# Mutating a nanobody against a Streptomyces HEAT repeat protein

Target, a HEAT repeat protein from Streptomyces (possibly one domain of it): MPHDPSKTWLDALALLERDEAHLRLGAIAVMKRLTADNKDLVAPSAEVLQRALHQWEKDEPDLHQDVQTAAKELVATLTGQDPQQPGGPGRSS

Starting nanobody, numbered sequentially rather than by an antibody scheme: QVQLVESGGGLVQAGGSLRLSCAASGSIFSDYIMGWYRQAPGKERELVAAIGNKIGFTYYADSVKGRFTISRDNAKNTVYLQMNSLKPEDTAVYYCAAIDTEYLPYYWGQGTQVTVSS

The predicted pose of the binder on its target:
């Protein structure tokens, strides 16, 4: 049977929960591929990555720069797929 | 090794509510992502909701967003699915799943039947 994309997506989220930079980078790479192939995962992936960035930047002063960069770049890609309000005045915090 | 026991399923009228519980036994519940899947007769199992731990994300399938709420109580090693405004389309066997973030094996419960009558 083909793999369920939601299962692979949850595996990536489990790796994102890890502290190790290389596991987080792998998770982000998997999420990038999944969201390119599965449009219903775009919005939830952006939400997860934004939450992860908020928590990491708040709690991890030594956050690996590559992880921060990769996550921010994927968020930008995923939210740019909704161009109607990319930075509108009603942006929530 | 982790064992998962679901409870809270049953028969309910459309518009009603149920709360599913999934109690985990074994070590280190706080290292797991928890999820609820469902499988209706003749359909494939689908992810309904998931909840992280450290990052604290929640995920909901579009078909349940706004009606279902996932939550966890790490002190009780339990994850919950509050199901409101139930529809006949929500009729399924609901399975609790746990994903160990260190090794990525999935642990599954036995399932609990939810039946929503019109």
């Amino acid at each position: 049977m083909p793999h369920d994309p939601s299962k692979t997506w949850l595996d990536a989220l489990a790796l994102l929960e890890r502290d190790e930079a290389h596991l987080r980078l792998g998770a982000i790479a998997v999420m990038k591929r999944l969201t390119a192939d599965n449009k219903d995962l775009v919005a939830p992936s952006a939400e997860v990555l934004q939450r992860a960035l908020h928590q990491w930047e708040k709690d991890e002063p030594d956050l690996h720069q590559d992880v921060q960069t990769a996550a921010k770049e994927l968020v930008a890609t995923l939210t740019g797929q909704d161009p109607q309000q990319p930075g509108g005045p009603g942006r929530s915090s | 090794q982790v064992q998962l026991v679901e409870s809270g399923g049953g028969l309910v009228q459309a518009g009603g509510s149920l709360r599913l519980s999934c109690a985990a036994s074994g070590s280190i519940f706080s290292d797991y992502i928890m999820g609820w899947y469902r499988q209706a007769p003749g359909k494939e199992r689908e992810l309904v909701a998931a909840i992280g731990n450290k990052i604290g994300f929640t995920y909901y399938a579009d078909s349940v967003k706004g009606r279902f709420t996932i939550s966890r109580d790490n002190a009780k090693n339990t994850v919950y699915l509050q199901m409101n405004s139930l529809k006949p389309e929500d009729t399924a066997v609901y399975y609790c799943a746990a994903i160990d973030t260190e090794y990525l094996p999935y642990y599954w419960g036995q399932g609990t039947q939810v039946t929503v009558s019109s």

Nothing here is measured: every structure and every effect on binding is a model's prediction.

## Trial 1: Ile55Val and Tyr59Asn

With Ile55Val and Tyr59Asn in the binder's CDR2, predicted affinity decreases. Valine keeps isoleucine's backbone hydrogen bond to target Glu17 and its packing against Glu17, Arg51 and Ala52, but no longer reaches Leu16. Asparagine retains tyrosine's contact with target Trp9 and loses Pro44. Both side chains shrink, so either could be responsible. The starting design remains the template, the best design so far.

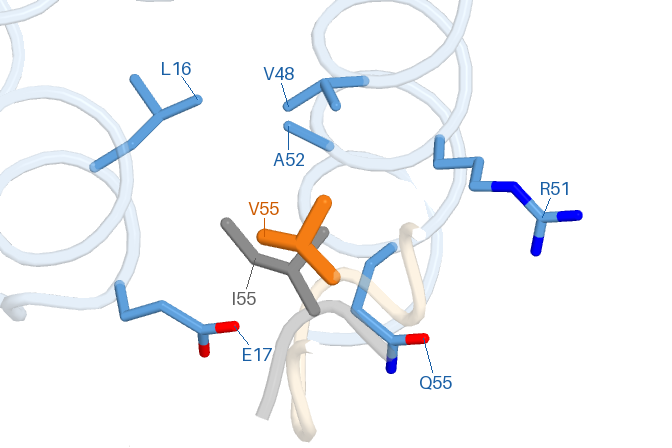
Ile55Val near target Leu16, Glu17, Arg51 and Ala52, with the old side chain gray, the new one orange and target residues blue. Only one of the repeated predictions is pictured each time, with dashes for its possible hydrogen bonds; a bond that most other predictions lack is treated as absent in the text.

## Trial 2: Tyr106Phe

Per the model, Tyr106Phe in CDR3 moves binding upward. The tyrosine hydrogen-bonds to target Asp11 and the Lys7 backbone. Phenylalanine gives up both bonds and packs against Lys7 and Leu10, while the binder's framework Tyr37 gains a hydrogen bond to target Ser6. Hydrogen bonds near solvent often earn little, since water offers the same, so covering Leu10 may be worth more. This variant becomes the template.

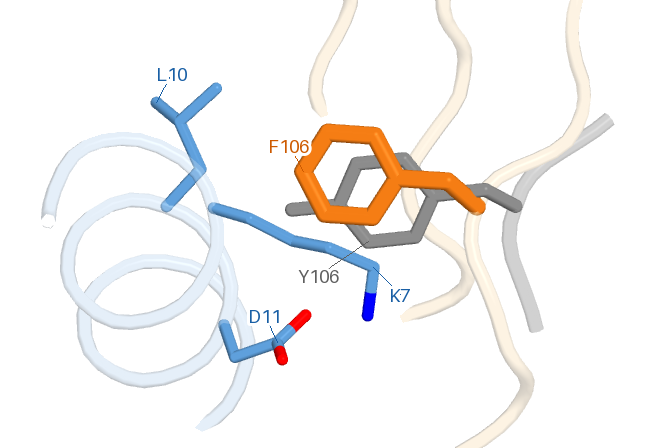
Tyr106Phe beside target Lys7, Leu10 and Asp11.

## Trial 3: Ile55Leu and Thr101Lys

The computed verdict on Ile55Leu with CDR3's Thr101Lys is essentially unchanged binding. Leucine still lies against target Leu16, Glu17 and Ala52, and reaches Trp56. Lysine preserves threonine's contacts with target Ala14 and Arg18 and adds a salt bridge to Glu17. That bridge brings no evident net gain, perhaps because pairing charges means stripping water from them. Neither mutation is kept.

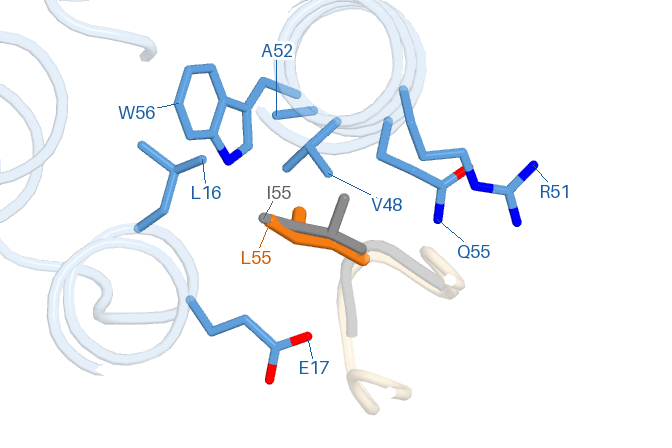
Ile55Leu among target Leu16, Glu17, Ala52 and Trp56.

## Trial 4: Gly52Leu, Thr101Lys and Glu102Tyr

If the binder undergoes Gly52Leu, Thr101Lys and Glu102Tyr, the complex is predicted to form more readily. In CDR2, Leu52 packs against target Leu13 and Glu17, where glycine only grazed Glu17. In CDR3, Lys101 and Tyr102 both rest on target Arg18, which the glutamate hardly reached. The binder's Phe57 also gains contact with target Trp9 and Pro44. Fuller packing plausibly explains the gain, though no single mutation can be credited. All three enter the template.

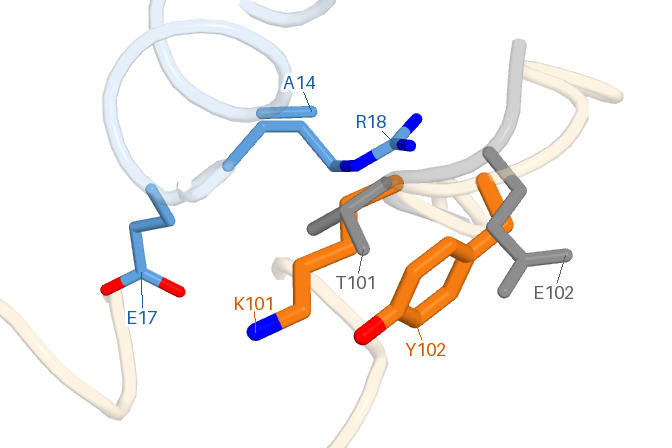
Thr101Lys and Glu102Tyr beside target Ala14, Glu17 and Arg18.

## Trial 5: Ile55Tyr and Phe57His

Ile55Tyr and Phe57His render the modelled binder far less sticky. In the template, Phe57 of CDR2 spans target Trp9, Leu13, Pro44, Glu47, Val48 and Arg51. The variant has no reliable placement, so its contacts are unknown. Tyrosine may crowd the space isoleucine fills, and polar histidine may suit this largely greasy patch poorly. The template stands.

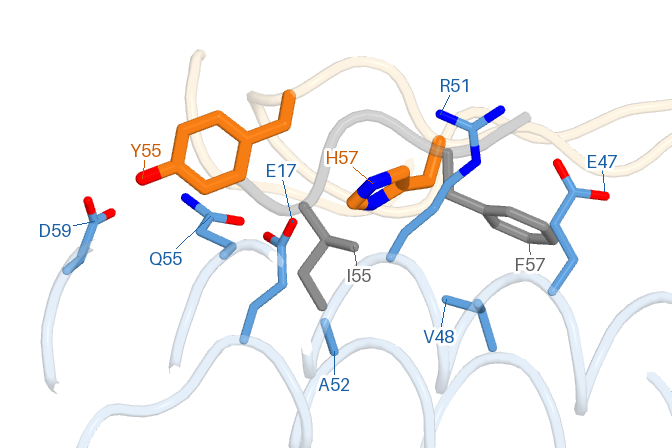
Ile55Tyr and Phe57His laid onto the template's pose, near target Glu17, Val48, Arg51 and Ala52.

## Trial 6: Asn53Ser, Ile55Leu and Phe106Asp

The binder bearing Asn53Ser, Ile55Leu and Phe106Asp is expected to stick worse than the template. Ser53 in CDR2 adds a hydrogen bond to target Glu17, while Leu55 loses target Leu16. Asp106 forms a salt bridge with target Lys7, but abandons Leu10 and sits near the like-charged Asp11. That exchange is a plausible culprit, though it is not isolated. All three are dropped.

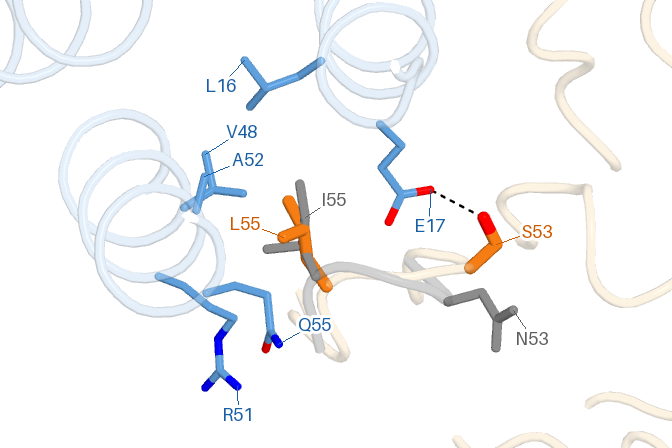
Asn53Ser and Ile55Leu near target Leu16, Glu17, Ala52 and Gln55.

## Trial 7: Ile55Leu

With Ile55Leu alone, predicted affinity stays about where it is. Leucine keeps the backbone bond to target Glu17 and packs against Glu17 and Ala52, though it loses packing with Leu16 and Arg51. An equally large hydrophobic side chain apparently serves, which points to the other mutations as the trouble in trial 6. The template keeps isoleucine.

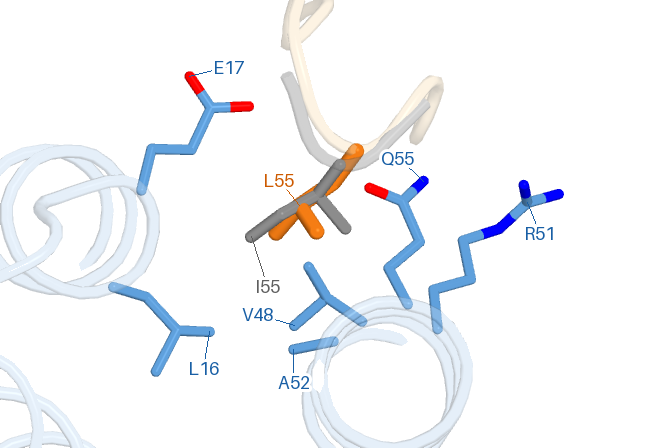
Ile55Leu with target Leu16, Glu17, Arg51 and Ala52.

## Trial 8: Ile55Met, Tyr59Arg and Tyr102His

Per the model, binding after Ile55Met, Tyr59Arg and Tyr102His moves sharply downward. The tyrosines being replaced cover target Trp9 and Pro44 (from position 59) and Arg18 (from 102). No trustworthy arrangement emerges for the variant. Placing charged arginine against the nonpolar Trp9 and Pro44 could be costly, but the three effects cannot be separated. The template is unchanged.

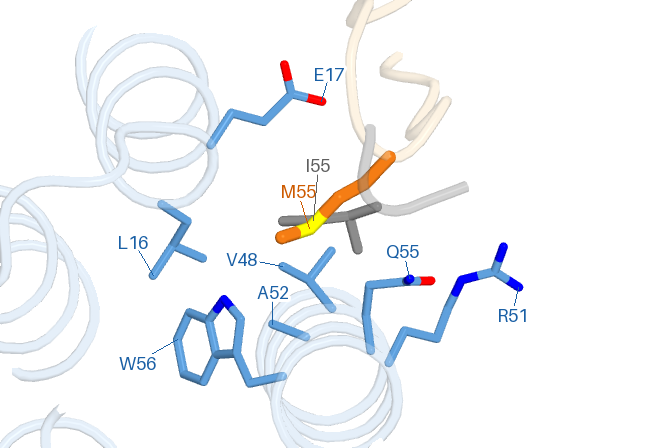
Ile55Met near target Leu16, Glu17, Arg51 and Trp56.

## Trial 9: Tyr59Leu, Ile99Phe and Lys101Arg

The predicted verdict on Tyr59Leu, Ile99Phe and Lys101Arg is greatly reduced binding. In the template, Ile99 of CDR3 touches target Leu10, and Lys101 lies against target Ala14 and Arg18. The model cannot dock the variant with confidence. Phenylalanine may be too bulky beside Leu10, or the missing ring at 59 may matter more. None is carried forward.

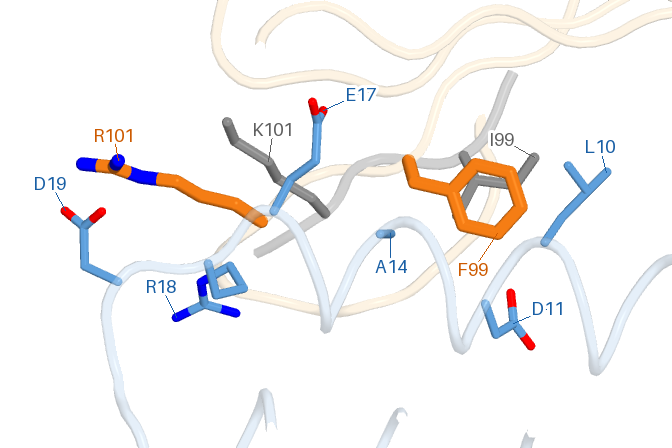
Ile99Phe and Lys101Arg near target Leu10, Ala14, Glu17 and Arg18.

## Trial 10: Ile33Tyr and Phe57Trp

After Ile33Tyr and Phe57Trp, the modelled complex forms far less readily. Tyr33 in CDR1 touches target Ala14, as isoleucine does. Trp57 keeps most of phenylalanine's partners but loses target Leu13, and the binder's Lys54 loses its backbone bond to target Gln55. These modest changes do not explain so large a fall, although the extra bulk may strain the fit. The template stays.

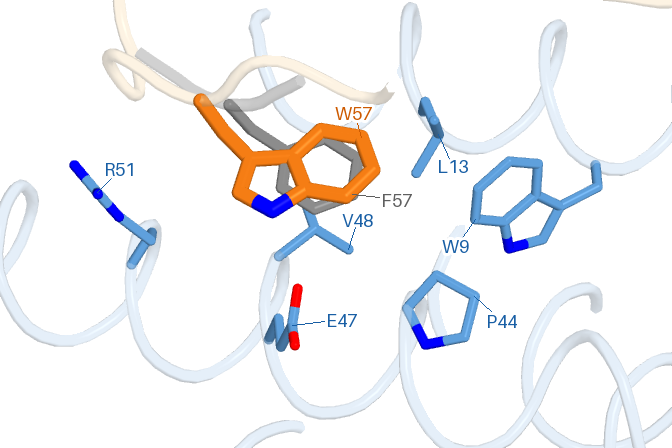
Phe57Trp among target Trp9, Leu13, Pro44, Val48 and Arg51.

## Trial 11: Tyr59Asn

Tyr59Asn on its own leaves the binder less sticky in the prediction. Asparagine still touches target Trp9 but falls short of Pro44, and no other contact changes. Tyrosine's broad ring probably helps by covering both target rings at once. This mutation could also account for the loss in trial 1. Tyr59 is retained.

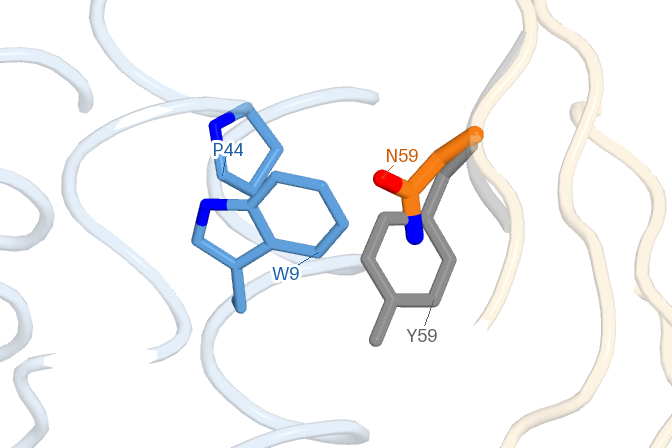
Tyr59Asn beside target Trp9 and Pro44.

## Trial 12: Asn53Ile, Tyr59Phe and Leu104Ala

The binder bearing Asn53Ile, Tyr59Phe and Leu104Ala is predicted to stick much worse than the template. Phe59 preserves the packing on target Trp9 and Pro44. However, Ile53 loses asparagine's backbone bond to target Glu17, and Ala104 in CDR3 has no stable partner where leucine meets target Leu15. Those losses are the more visible suspects, though a role for the hydroxyl of Tyr59 cannot be excluded. The variant is set aside.

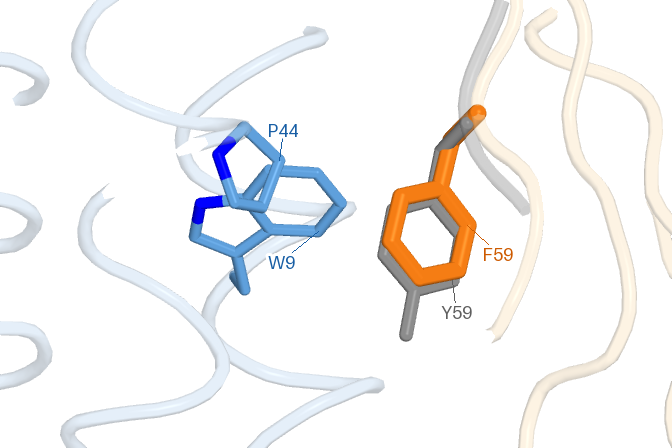
Tyr59Phe beside target Trp9 and Pro44.

## Trial 13: Tyr59Ser and Phe106His

With Tyr59Ser and Phe106His, computed affinity drops steeply. Serine, like asparagine, keeps target Trp9 and loses Pro44. Histidine hydrogen-bonds to target Asp11 but leaves Leu10, roughly reversing the exchange of trial 2. Both mutations trade nonpolar packing for polarity, and their costs may add up. Neither is adopted.

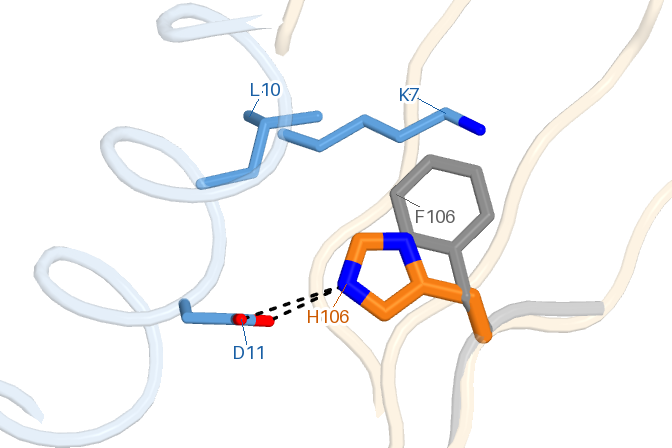
Phe106His with target Lys7, Leu10 and Asp11.

## Trial 14: Tyr59Ser and Ile99Tyr

Per the model, Tyr59Ser with Ile99Tyr sends binding far downward. The variant's position on the target is too uncertain for contacts to be read. As in trial 9, a ring replaces the isoleucine touching target Leu10 while Tyr59 is also removed, so crowding at 99 remains only a suspicion. The template holds.

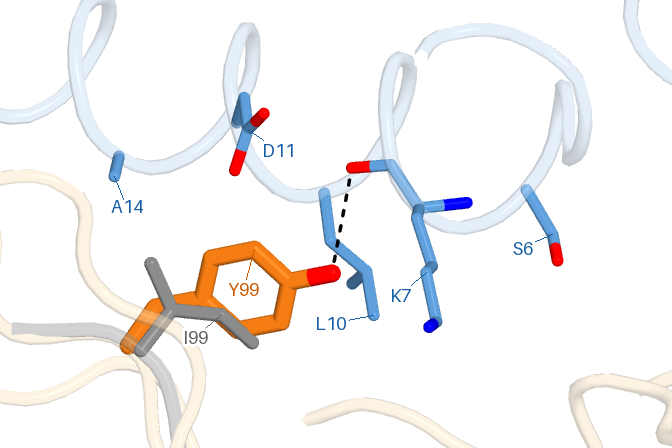
Ile99Tyr near target Lys7, Leu10, Asp11 and Ala14.

## Trial 15: Ile55Thr, Phe57Gly and Tyr59Arg

The model's verdict on Ile55Thr, Phe57Gly and Tyr59Arg is severely reduced binding. In the template, these positions form a hydrophobic strip covering the target from Leu16 and Ala52 across to Trp9 and Pro44. The variant finds no convincing pose, plausibly because a polar group, a gap and a charge replace that strip. It is discarded.

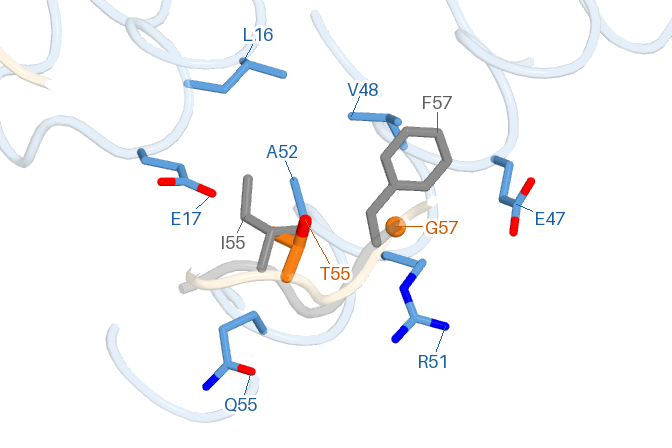
Ile55Thr and Phe57Gly near target Leu16, Glu17, Val48 and Arg51.

## Trial 16: Ile55Thr

If the binder undergoes Ile55Thr alone, the complex is expected to form less readily. Threonine contacts only target Arg51, giving up Leu16, Ala52 and Glu17, including the backbone bond to Glu17. It branches like isoleucine but is smaller and polar. Since leucine is tolerated, hydrophobic bulk seems to matter more here than exact shape. Ile55 stays.

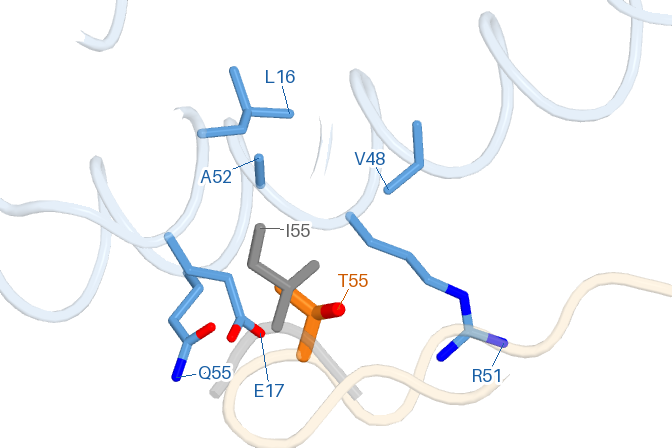
Ile55Thr among target Leu16, Glu17, Arg51 and Ala52.

## Trial 17: Lys54Arg and Gly56Ala

Lys54Arg and Gly56Ala in CDR2 make the modelled binder stickier. Arginine preserves lysine's contacts, including the salt bridge to target Asp19, and adds a hydrogen bond to the Glu17 backbone, though it too lies near the positive Arg24. Ala56 keeps glycine's backbone bond to target Arg51 and gains one to Gln55. Arginine's extra hydrogen-bond donors and a stiffer loop from alanine could each contribute. Both join the template.

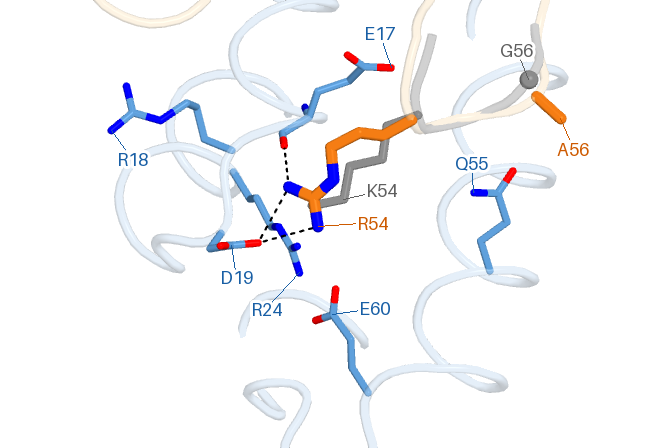
Lys54Arg and Gly56Ala near target Glu17, Asp19, Arg24 and Gln55.

## Trial 18: Tyr102Gly and Phe106Met

The binder bearing Tyr102Gly and Phe106Met is predicted to stick about as well as the template. Glycine only brushes target Arg18, and methionine keeps target Lys7 but loses Leu10. The contacts do not explain why this costs so little. They do suggest that neither the ring at 102 nor the contact from 106 to Leu10 is essential. The template is kept.

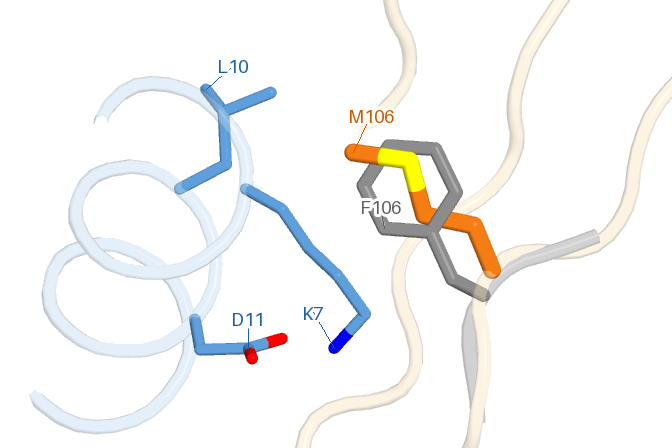
Phe106Met beside target Lys7, Leu10 and Asp11.

## Trial 19: Asn53His and Tyr59Leu

With Asn53His and Tyr59Leu, predicted affinity decreases greatly. Histidine preserves the backbone bond to target Glu17, but leucine reaches only target Trp9 and misses Pro44. The binder also loses contacts from Ile33, Leu47 and Arg54 to target Leu10, Ser6 and Gln55, respectively. Hydrophobicity alone may be insufficient at 59, although His53 could share the blame. Neither is kept.

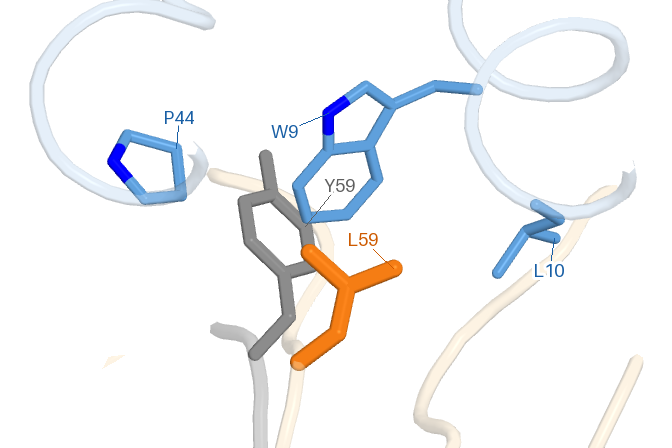
Tyr59Leu near target Trp9, Leu10 and Pro44.

## The resulting design

The best design is the template from trial 17, carrying Gly52Leu, Lys54Arg, Gly56Ala, Thr101Lys, Glu102Tyr and Tyr106Phe. It is predicted to bind far better than the starting nanobody, with a confidently modelled interface.

Final sequence: QVQLVESGGGLVQAGGSLRLSCAASGSIFSDYIMGWYRQAPGKERELVAAILNRIAFTYYADSVKGRFTISRDNAKNTVYLQMNSLKPEDTAVYYCAAIDKYYLPFYWGQGTQVTVSS

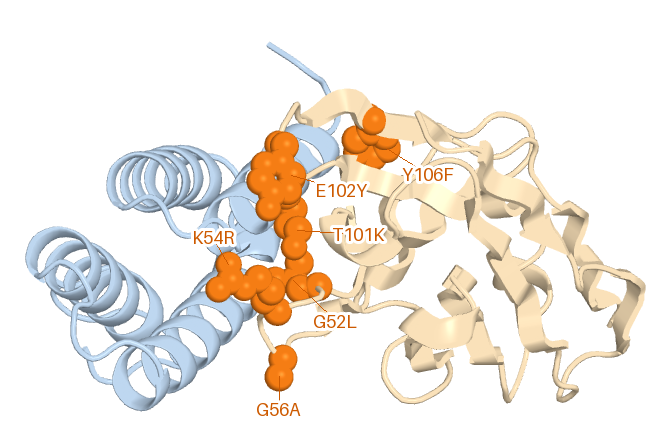
The final complex, with the target pale blue, the binder pale orange and side chains that differ from the start as orange spheres.

## What this target wants from a binder

The predictions favor a hydrophobic strip in CDR2: isoleucine or leucine at 55 against target Glu17 and Ala52, phenylalanine at 57 over target Trp9, Val48 and Arg51, and tyrosine at 59 across target Trp9 and Pro44. Every variant replacing Phe57 or Tyr59 fares worse, although only Tyr59Asn is tested alone.

Around that strip, they favor backbone hydrogen bonds from binder positions 53 to 56 to target Glu17, Arg51 and Gln55, with Arg54 paired to target Asp19. Leu52 and Lys101 belong to a favorable combination, while position 102 appears forgiving.

Along the target helix from Ser6 to Leu15, the favored contacts are mostly nonpolar, supplied by binder Ile33, Tyr37, Leu47, Ile99, Leu104 and Phe106. At 106, phenylalanine is preferred to tyrosine, and methionine seems tolerated.

The predictions argue against small polar residues at 55 and 59. Less certainly, since these come with other mutations, they disfavor bulkier rings at 33, 55, 57 and 99, shortening Leu104, and aspartate or histidine at 106. On this surface, a new hydrogen bond or salt bridge alone is not enough reason to expect a better design.